The target is a bacterial YbaK/aminoacyl-tRNA synthetase-associated domain-containing protein, possibly a single domain of it. The binding site spans loops, strands and helices, and it mixes hydrophobic, polar and charged side chains.

Target sequence: MTRGEVEAWLKEKGIPFEVTEHEPVFTIEEMERLGLTKLGTVCKNLFLRDGKGTKHFLVVMREDRRADLKRLSAQLNASRLSFASAERLMKYLGLTQGAVTPLGILNDASHQVIVVLDKGLLGEKRLGIHPCENTATLWISCPDLLKVVELCGNPLIEENFD

The binder is a 123-residue nanobody, which starts as: DVQLVESGGGLVQPGGSLRLSCAASGRDFSINVMGWFRQAPGKEREFIGAIDLSGGSTYYALSEKGRFTISRDNSKNTLYLQMNSLRPEDTAVYYCAAMGHLTLASDEAVEYWGQGTLVTVSS

Backbone model:
Amino acid sequence: MTRGEVEAWLKEKGIPFEVTEHEPVFTIEEMERLGLTKLGTVCKNLFLRDGKGTKHFLVVMREDRRADLKRLSAQLNASRLSFASAERLMKYLGLTQGAVTPLGILNDASHQVIVVLDKGLLGEKRLGIHPCENTATLWISCPDLLKVVELCGNPLIEENFD
Amino acid sequence: DVQLVESGGGLVQPGGSLRLSCAASGRDFSINVMGWFRQAPGKEREFIGAIDLSGGSTYYALSEKGRFTISRDNSKNTLYLQMNSLRPEDTAVYYCAAMGHLTLASDEAVEYWGQGTLVTVSS
């Protein structure tokens, strides 16, 4: 789905959101320089696979945490986690590099991608995520993001990243 | 494992140009993106730009303002950074990086770093 299709889907489901347009950004530091981190809680997103490449995890975490793939493998009871290939990113989420987002699960026809949510995001009123492109930030509450995951039917795991 | 070796740094006058090279060897199937970072003395390492290894799409940080171009030679497994209209504030150690993804992850997505090559821009 394109950005326009994602926004249309959210409107159809009655899910409120706001959008801020900006230049392409690729790091949290760039987001800070543009003042975007003052508008809400910006998320980091990682697309991972297990050692066999049969399970895929979309991690949504607070920007002030760092991912430790060995620790995360143990927490998820998964074999050796690694970053999924660009082919897998396109196949399962319909996304290119620079635009990894939990909204990519709208493209997951089999609903196999496991969403891993940082418990530190629970209750946040304004999460910042990409709307499948990196020239805008979509602002959504964490409860509404969880509703998106529920409506899509993807598995959800809440984890501690502290 | 992947090894990255940068070359092409040196002294250049303001307004000049340099092309940096990064020779990659080894294999890691979790690497999807290669890119360039730089670190000026006393500053944090900053992102310059990157290239998607599957589709060849390029991505640039806001700060480079169209003066820098990233390209890749698949046959030689080599990444390039073409730098034009160089300014004294471009003086830094330039690092090649191999990354899992290029999203709102900080440098934590970098799996492999090169040792760096020094670029000095002064009259």
């Amino acid at each position: 789905m394109t950005r326009g299709e994602v926004e249309a889907w959210l409107k159809e489901k009655g899910i409120p959101f706001e959008v801020t347009e900006h230049e392409p950004v690729f790091t949290i530091e760039e987001m800070e320089r543009l003042g975007l981190t003052k508008l809400g809680t910006v998320c980091k997103n990682l697309f991972l696979r297990d050692g066999k490449g049969t399970k895929h995890f979309l991690v949504v975490m607070r920007e002030d945490r760092r991912a430790d793939l060995k620790r995360l493998s143990a927490q998820l009871n998964a074999s050796r986690l690694s970053f999924a290939s660009a082919e897998r990113l396109m196949k399962y989420l319909g996304l290119t590099q620079g635009a990894v987002t939990p909204l990519g699960i709208l493209n997951d026809a089999s609903h196999q991608v496991i969403v891993v949510l940082d418990k530190g995001l629970l209750g946040e009123k304004r999460l910042g995520i990409h709307p499948c492109e990196n020239t805008a930030t979509l602002w959504i509450s964490c409860p509404d993001l969880l509703k998106v995951v529920e409506l899509c039917g993807n598995p959800l795991i809440e984890e501690n990243f502290d | 494992d992947v090894q990255l070796v940068e070359s092409g740094g040196g002294l250049v006058q303001p307004g000049g140009s340099l092309r940096l090279s990064c020779a990659a060897s080894g294999r890691d199937f979790s690497i999807n993106v290669m890119g360039w970072f730089r670190q000026a003395p006393g500053k944090e390492r900053e992102f310059i730009g990157a290239i998607d290894l599957s589709g060849g799409s390029t991505y640039y940080a806001l700060s480079e303002k169209g003066r820098f171009t990233i390209s890749r030679d698949n046959s030689k497994n080599t990444l390039y950074l073409q730098m034009n209209s160089l300014r004294p504030e471009d003086t830094a150690v330039y690092y090649c990086a191999a990354m899992g993804h290029l999203t709102l992850a900080s440098d934590e997505a970098v799996e492999y770093w090169g040792q760096g090559t020094l670029v000095t821009v002064s009259s």

All structures and outcomes here come from computed models judged at the interface, and none is measured. Numbering runs sequentially along each chain, with no antibody scheme. Each round edits the running best, initially the starting design.

After N32M and E108K, does predicted binding go down? Yes, sharply, and both edits are dropped. In the starting design, binder Asn32 in CDR1 hydrogen-bonds to the backbone of target Ala84 and Ala86, while Glu108 in CDR3 forms salt bridges with target Lys44 and Arg66. The variant cannot be placed reliably. Methionine lacks asparagine's amide and lysine would face like charges, so either edit could be responsible.

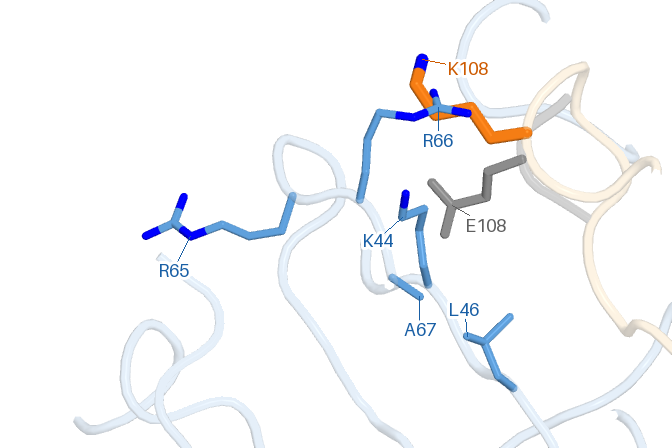
E108K is overlaid on the earlier pose near target Lys44, Arg65 and Arg66, with the old side chain gray, the new one orange and target residues blue. Only one of the repeated predictions is pictured each time, with dashes for its possible hydrogen bonds; the text follows the consensus of the predictions, so the two can differ.

What do G100A and H101Y do to predicted binding? They strengthen it greatly, and this CDR3 pair enters the running best. Binder Gly100 only grazes the target, whereas Ala100 rests against target Phe83 and shares a backbone hydrogen bond with Ala86. Binder Tyr101 keeps histidine's hydrogen bond to the backbone of target Phe47 and reaches target Leu89 and Val100. The larger ring may fill this hydrophobic patch better, though the credit cannot be divided between the edits.

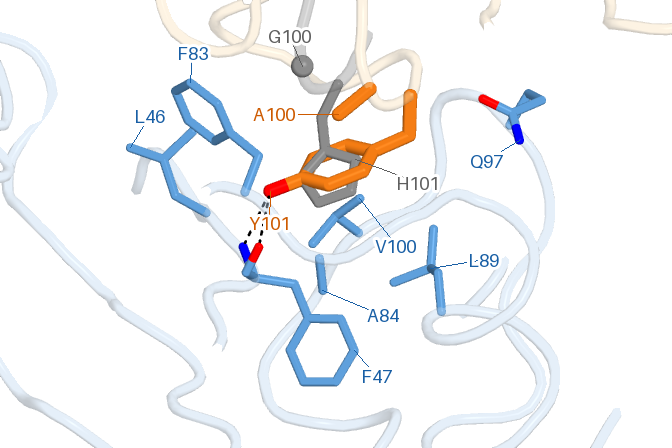
G100A and H101Y appear with target Phe47, Phe83, Leu89 and Val100.

Does L102D improve modelled binding? No, it makes it much worse, so leucine stays. Binder Leu102 in CDR3 lies against target Phe26 and Gln97, and its backbone hydrogen-bonds to Gln97 and Gly98. No dependable pose emerges with aspartate, plausibly because it trades hydrophobic packing for a charge that is costly to bury.

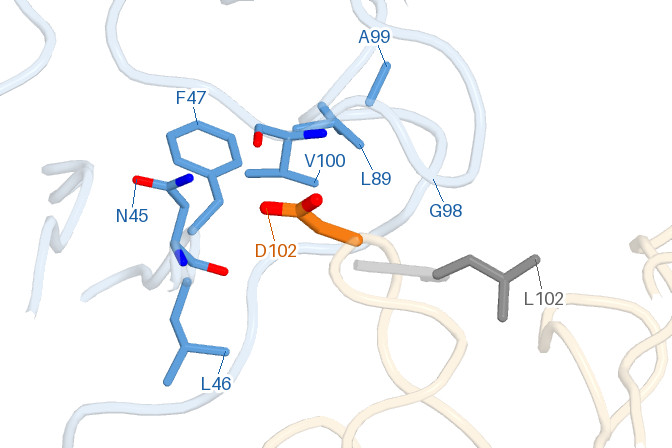
L102D is overlaid on the earlier pose near target Asn45, Gly98 and Val100.

A quick check on T103H: gain, loss or wash? A large predicted loss, so threonine stays. Binder Thr103 in CDR3 hydrogen-bonds to the backbone of target Asn45 and touches Val100. Histidine keeps both interactions and adds to them, but binder Leu102 loses its packing with target Gln97, and binder Ser106 its hydrogen bond to target Phe26. The bulkier ring may gain local contacts by displacing the rest of the loop.

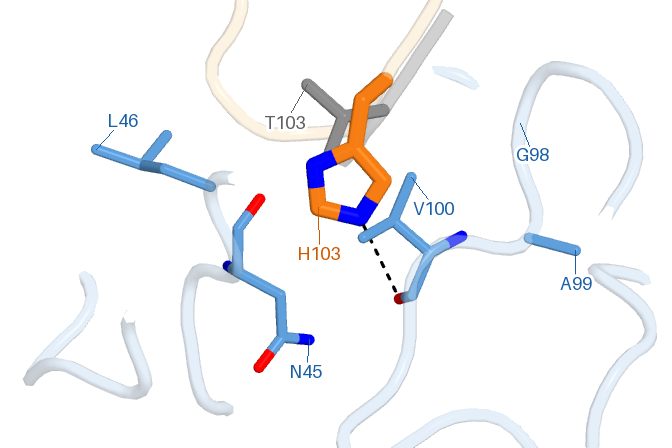
T103H appears with target Asn45, Gly98 and Val100.

With T103R and S106G, does predicted binding fall? Yes, steeply, and neither edit is kept. In the running best, CDR3 residues Thr103 and Ser106 hydrogen-bond to the target backbone at Asn45 and Phe26, respectively. The variant's placement is uncertain. Arginine may be too long for the space, and glycine may loosen the loop.

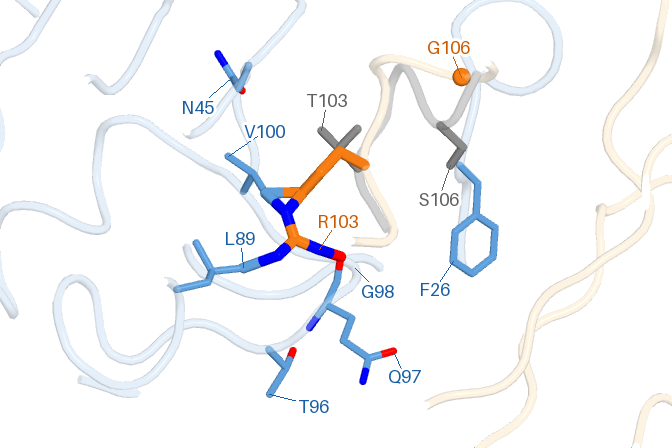
T103R and S106G appear with target Phe26, Asn45, Gln97 and Val100.

What does S106V do to modelled binding? It strengthens it, and Val106 joins the running best. Serine's hydrogen bond to the backbone of target Phe26 gives way to one between the two backbones, and valine also packs against that residue. Nearby, binder Ala109 gains contact with target Phe83. A small branched hydrophobe probably suits the aromatic neighbour better than a hydroxyl does.

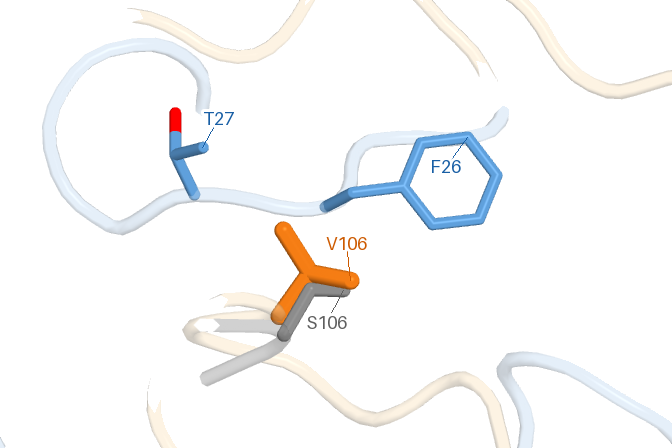
S106V appears with target Phe26 and Thr27.

Do Y101H and L104I improve predicted binding? No, they make it worse, and the running best stands. Histidine at binder position 101 hydrogen-bonds to the backbone of target Ala84 instead of Phe47 and no longer reaches target Val100. Further along CDR3, Ile104 keeps leucine's contacts with target Thr27, Ile28 and Met31 but loses Phe26. Either the smaller ring or the shifted branching could spoil the fit.

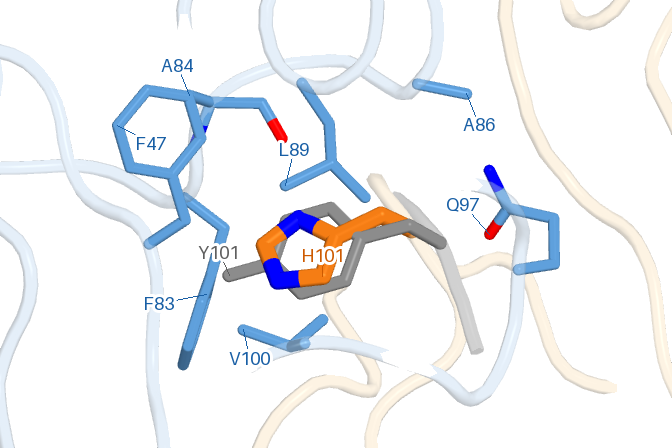
Y101H appears with target Phe47, Phe83, Ala84 and Val100.

Are Y101F and L104W a gain, a loss or a wash? A heavy predicted loss, so both are discarded. Without the hydroxyl, binder Phe101 stays in the hydrophobic patch but loses the hydrogen bond to target Phe47. Binder Trp104 makes backbone hydrogen bonds with target Thr27 and Ile28, while its packing moves from Phe26 toward Val42, His130 and Thr137. The missing hydroxyl, the bulky indole or both may be to blame.

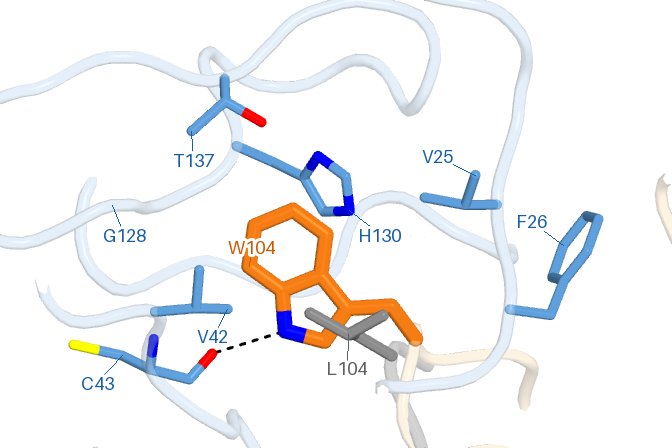
L104W appears with target Phe26, Val42, His130 and Thr137.

After A109P, is binding expected to drop? Yes, by a lot, so alanine stays. Binder Ala109 in CDR3 sits against target Phe83, and the proline variant yields no trustworthy complex. Proline restricts the backbone and removes its amide hydrogen, which may prevent the loop from taking its bound shape.

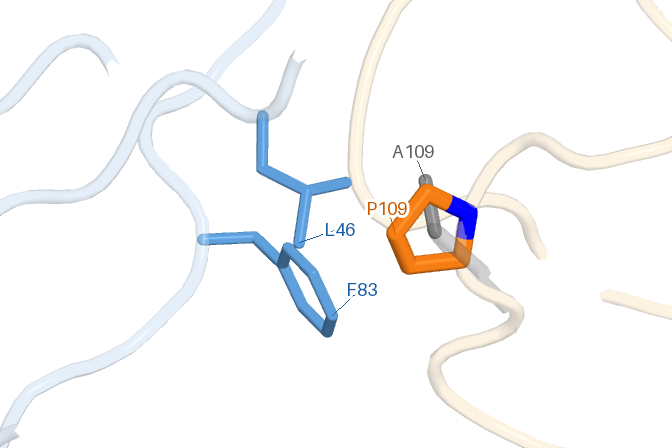
A109P is overlaid on the earlier pose near target Leu46 and Phe83.

What do L102N and T103F do to predicted binding? They weaken it severely, and neither is carried forward. Binder Leu102 normally leans on target Phe26 and Gln97, while binder Thr103 meets target Asn45 and Val100. The new pose is too uncertain to read. The edits do echo earlier rounds, with a polar group at 102 and extra bulk at 103, so both may contribute.

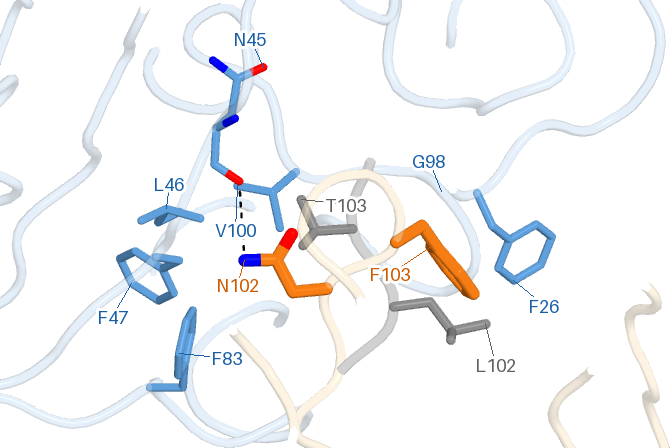
L102N and T103F appear with target Phe26, Asn45, Gly98 and Val100.

Does V110Y improve computed binding? No, it makes it far worse, so valine stays. Binder Val110 in CDR3 only brushes target Phe83, and tyrosine finds no lasting contact. Elsewhere, binder Thr103 and Leu104 lose their packing with target Val100 and Met31, respectively, and binder Val106 loses its backbone bond to target Phe26. Framework Glu44 also comes near the like-charged target Glu29. This suggests that position 110 helps shape the loop.

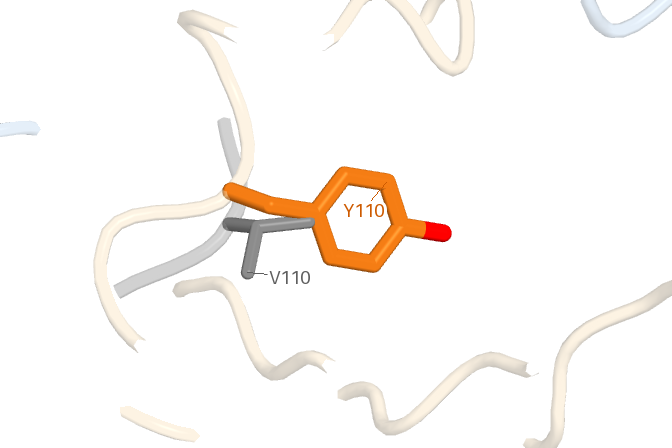
V110Y appears with no target residue close enough to draw.

A quick check on L104F: gain, loss or wash? A predicted wash, so the running best keeps leucine. Binder Phe104 retains the contacts with target Phe26, Thr27, Ile28 and Met31, extends to Val42, Cys43 and Lys44, and adds a backbone hydrogen bond with Asn45. Binder Tyr101, however, loses contact with target Phe83. The contacts do not clearly explain why the wider footprint brings no benefit.

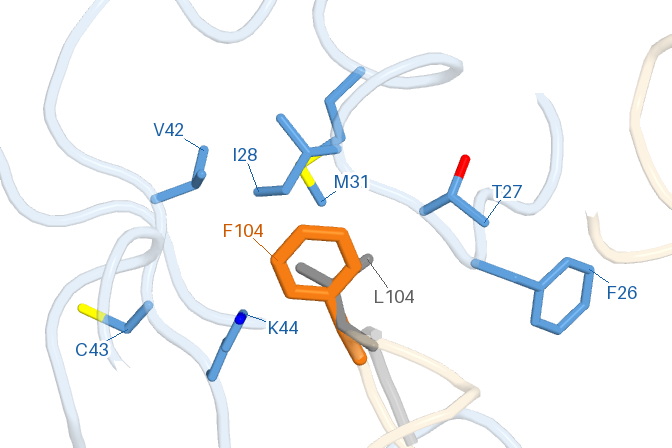
L104F appears with target Phe26, Ile28, Met31, Val42 and Lys44.

After Y59Q and L102S, does modelled binding go down? Yes, sharply, and both are set aside. In CDR2, Gln59 keeps tyrosine's contact with target Phe26 but loses Gln97. Binder Ser102 merely skims target Gly98 and Val100, giving up leucine's packing and backbone hydrogen bonds. Leucine's side chain may hold that backbone in place, though either edit could contribute to the loss.

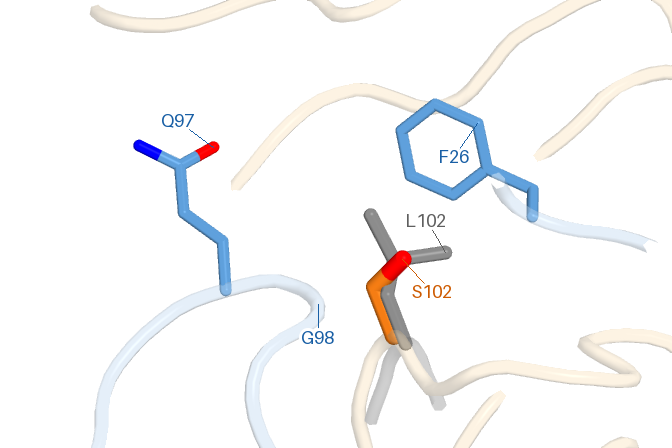
L102S appears with target Phe26, Gln97 and Gly98.

What do D52N and L102N do to predicted binding? They weaken it greatly, leaving the running best unchanged. Binder Asp52 in CDR2 has no consistent target contact, whereas Leu102 engages target Phe26, Gln97 and Gly98. The variant settles into no reliable pose. Losing leucine is the likelier cause, although Asp52 could matter within the nanobody.

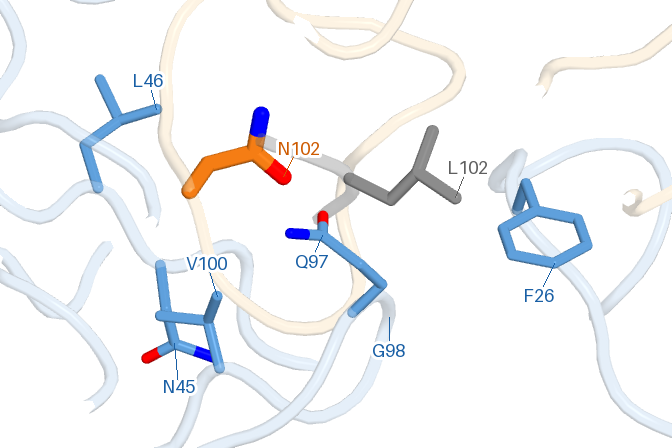
L102N is overlaid on the earlier pose near target Phe26, Gln97 and Gly98.

Do S30D and E111T improve predicted binding? Yes, and both enter the running best. In CDR1, Ser30 makes no persistent contact, but Asp30 forms a salt bridge with target Arg49 and rests against Ser85. In CDR3, Glu111 packs against target Phe83, which Thr111 hardly reaches. Binder Ala100 also loses its packing there, while binder Asn32 and Glu108 gain packing with target Ala86 and Lys44, respectively. The new charge pair is a plausible explanation, but neither edit is tested alone.

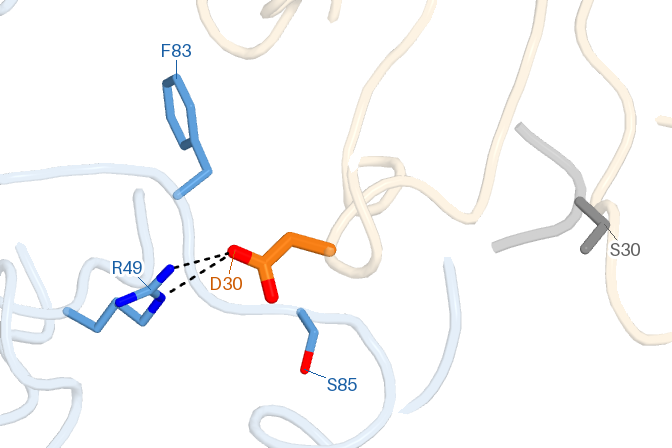
S30D appears with target Arg49, Phe83 and Ser85, with the old binder overlaid on the new pose.

The best design overall carries S30D, G100A, H101Y, S106V and E111T. Its interface is modelled with confidence, and it is predicted to bind far better than the start.

Final sequence: DVQLVESGGGLVQPGGSLRLSCAASGRDFDINVMGWFRQAPGKEREFIGAIDLSGGSTYYALSEKGRFTISRDNSKNTLYLQMNSLRPEDTAVYYCAAMAYLTLAVDEAVTYWGQGTLVTVSS

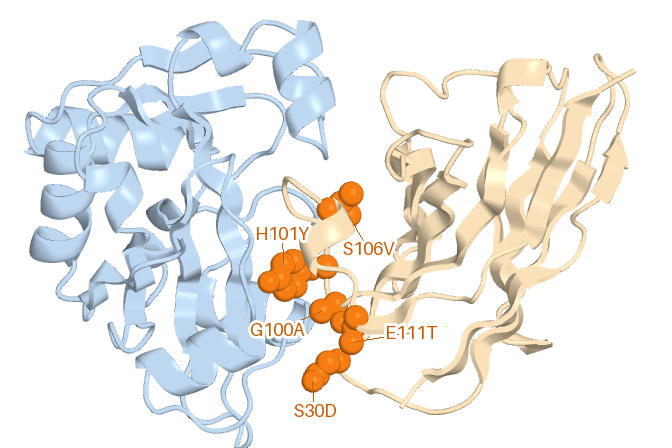
The whole final complex shows the target in pale blue and the binder in pale orange, with side chains that differ from the start as orange spheres.

Against this target, the predictions favor a CDR3 that combines hydrophobic packing with hydrogen bonds to the target backbone. Binder positions 101 to 106 carry most of the interface. The preferred residues are tyrosine at 101, alongside alanine at 100, for the patch around target Phe47; leucine at 102 and valine at 106 against target Phe26; compact threonine at 103; and leucine or phenylalanine at 104. Around this core, the models favor acidic binder residues at 30 and 108, facing target Arg49 and Lys44, and the best design retains Tyr59 against target Phe26 and Gln97.

The predictions disfavor polar or charged replacements at binder position 102, bulk at 103, proline at 109 and tyrosine at 110. Lysine at 108 and tryptophan at 104 also look risky, though each is seen only in a pair. Extra contacts alone do not ensure a predicted gain, and the favored side chains appear to be those that leave the rest of CDR3 seated.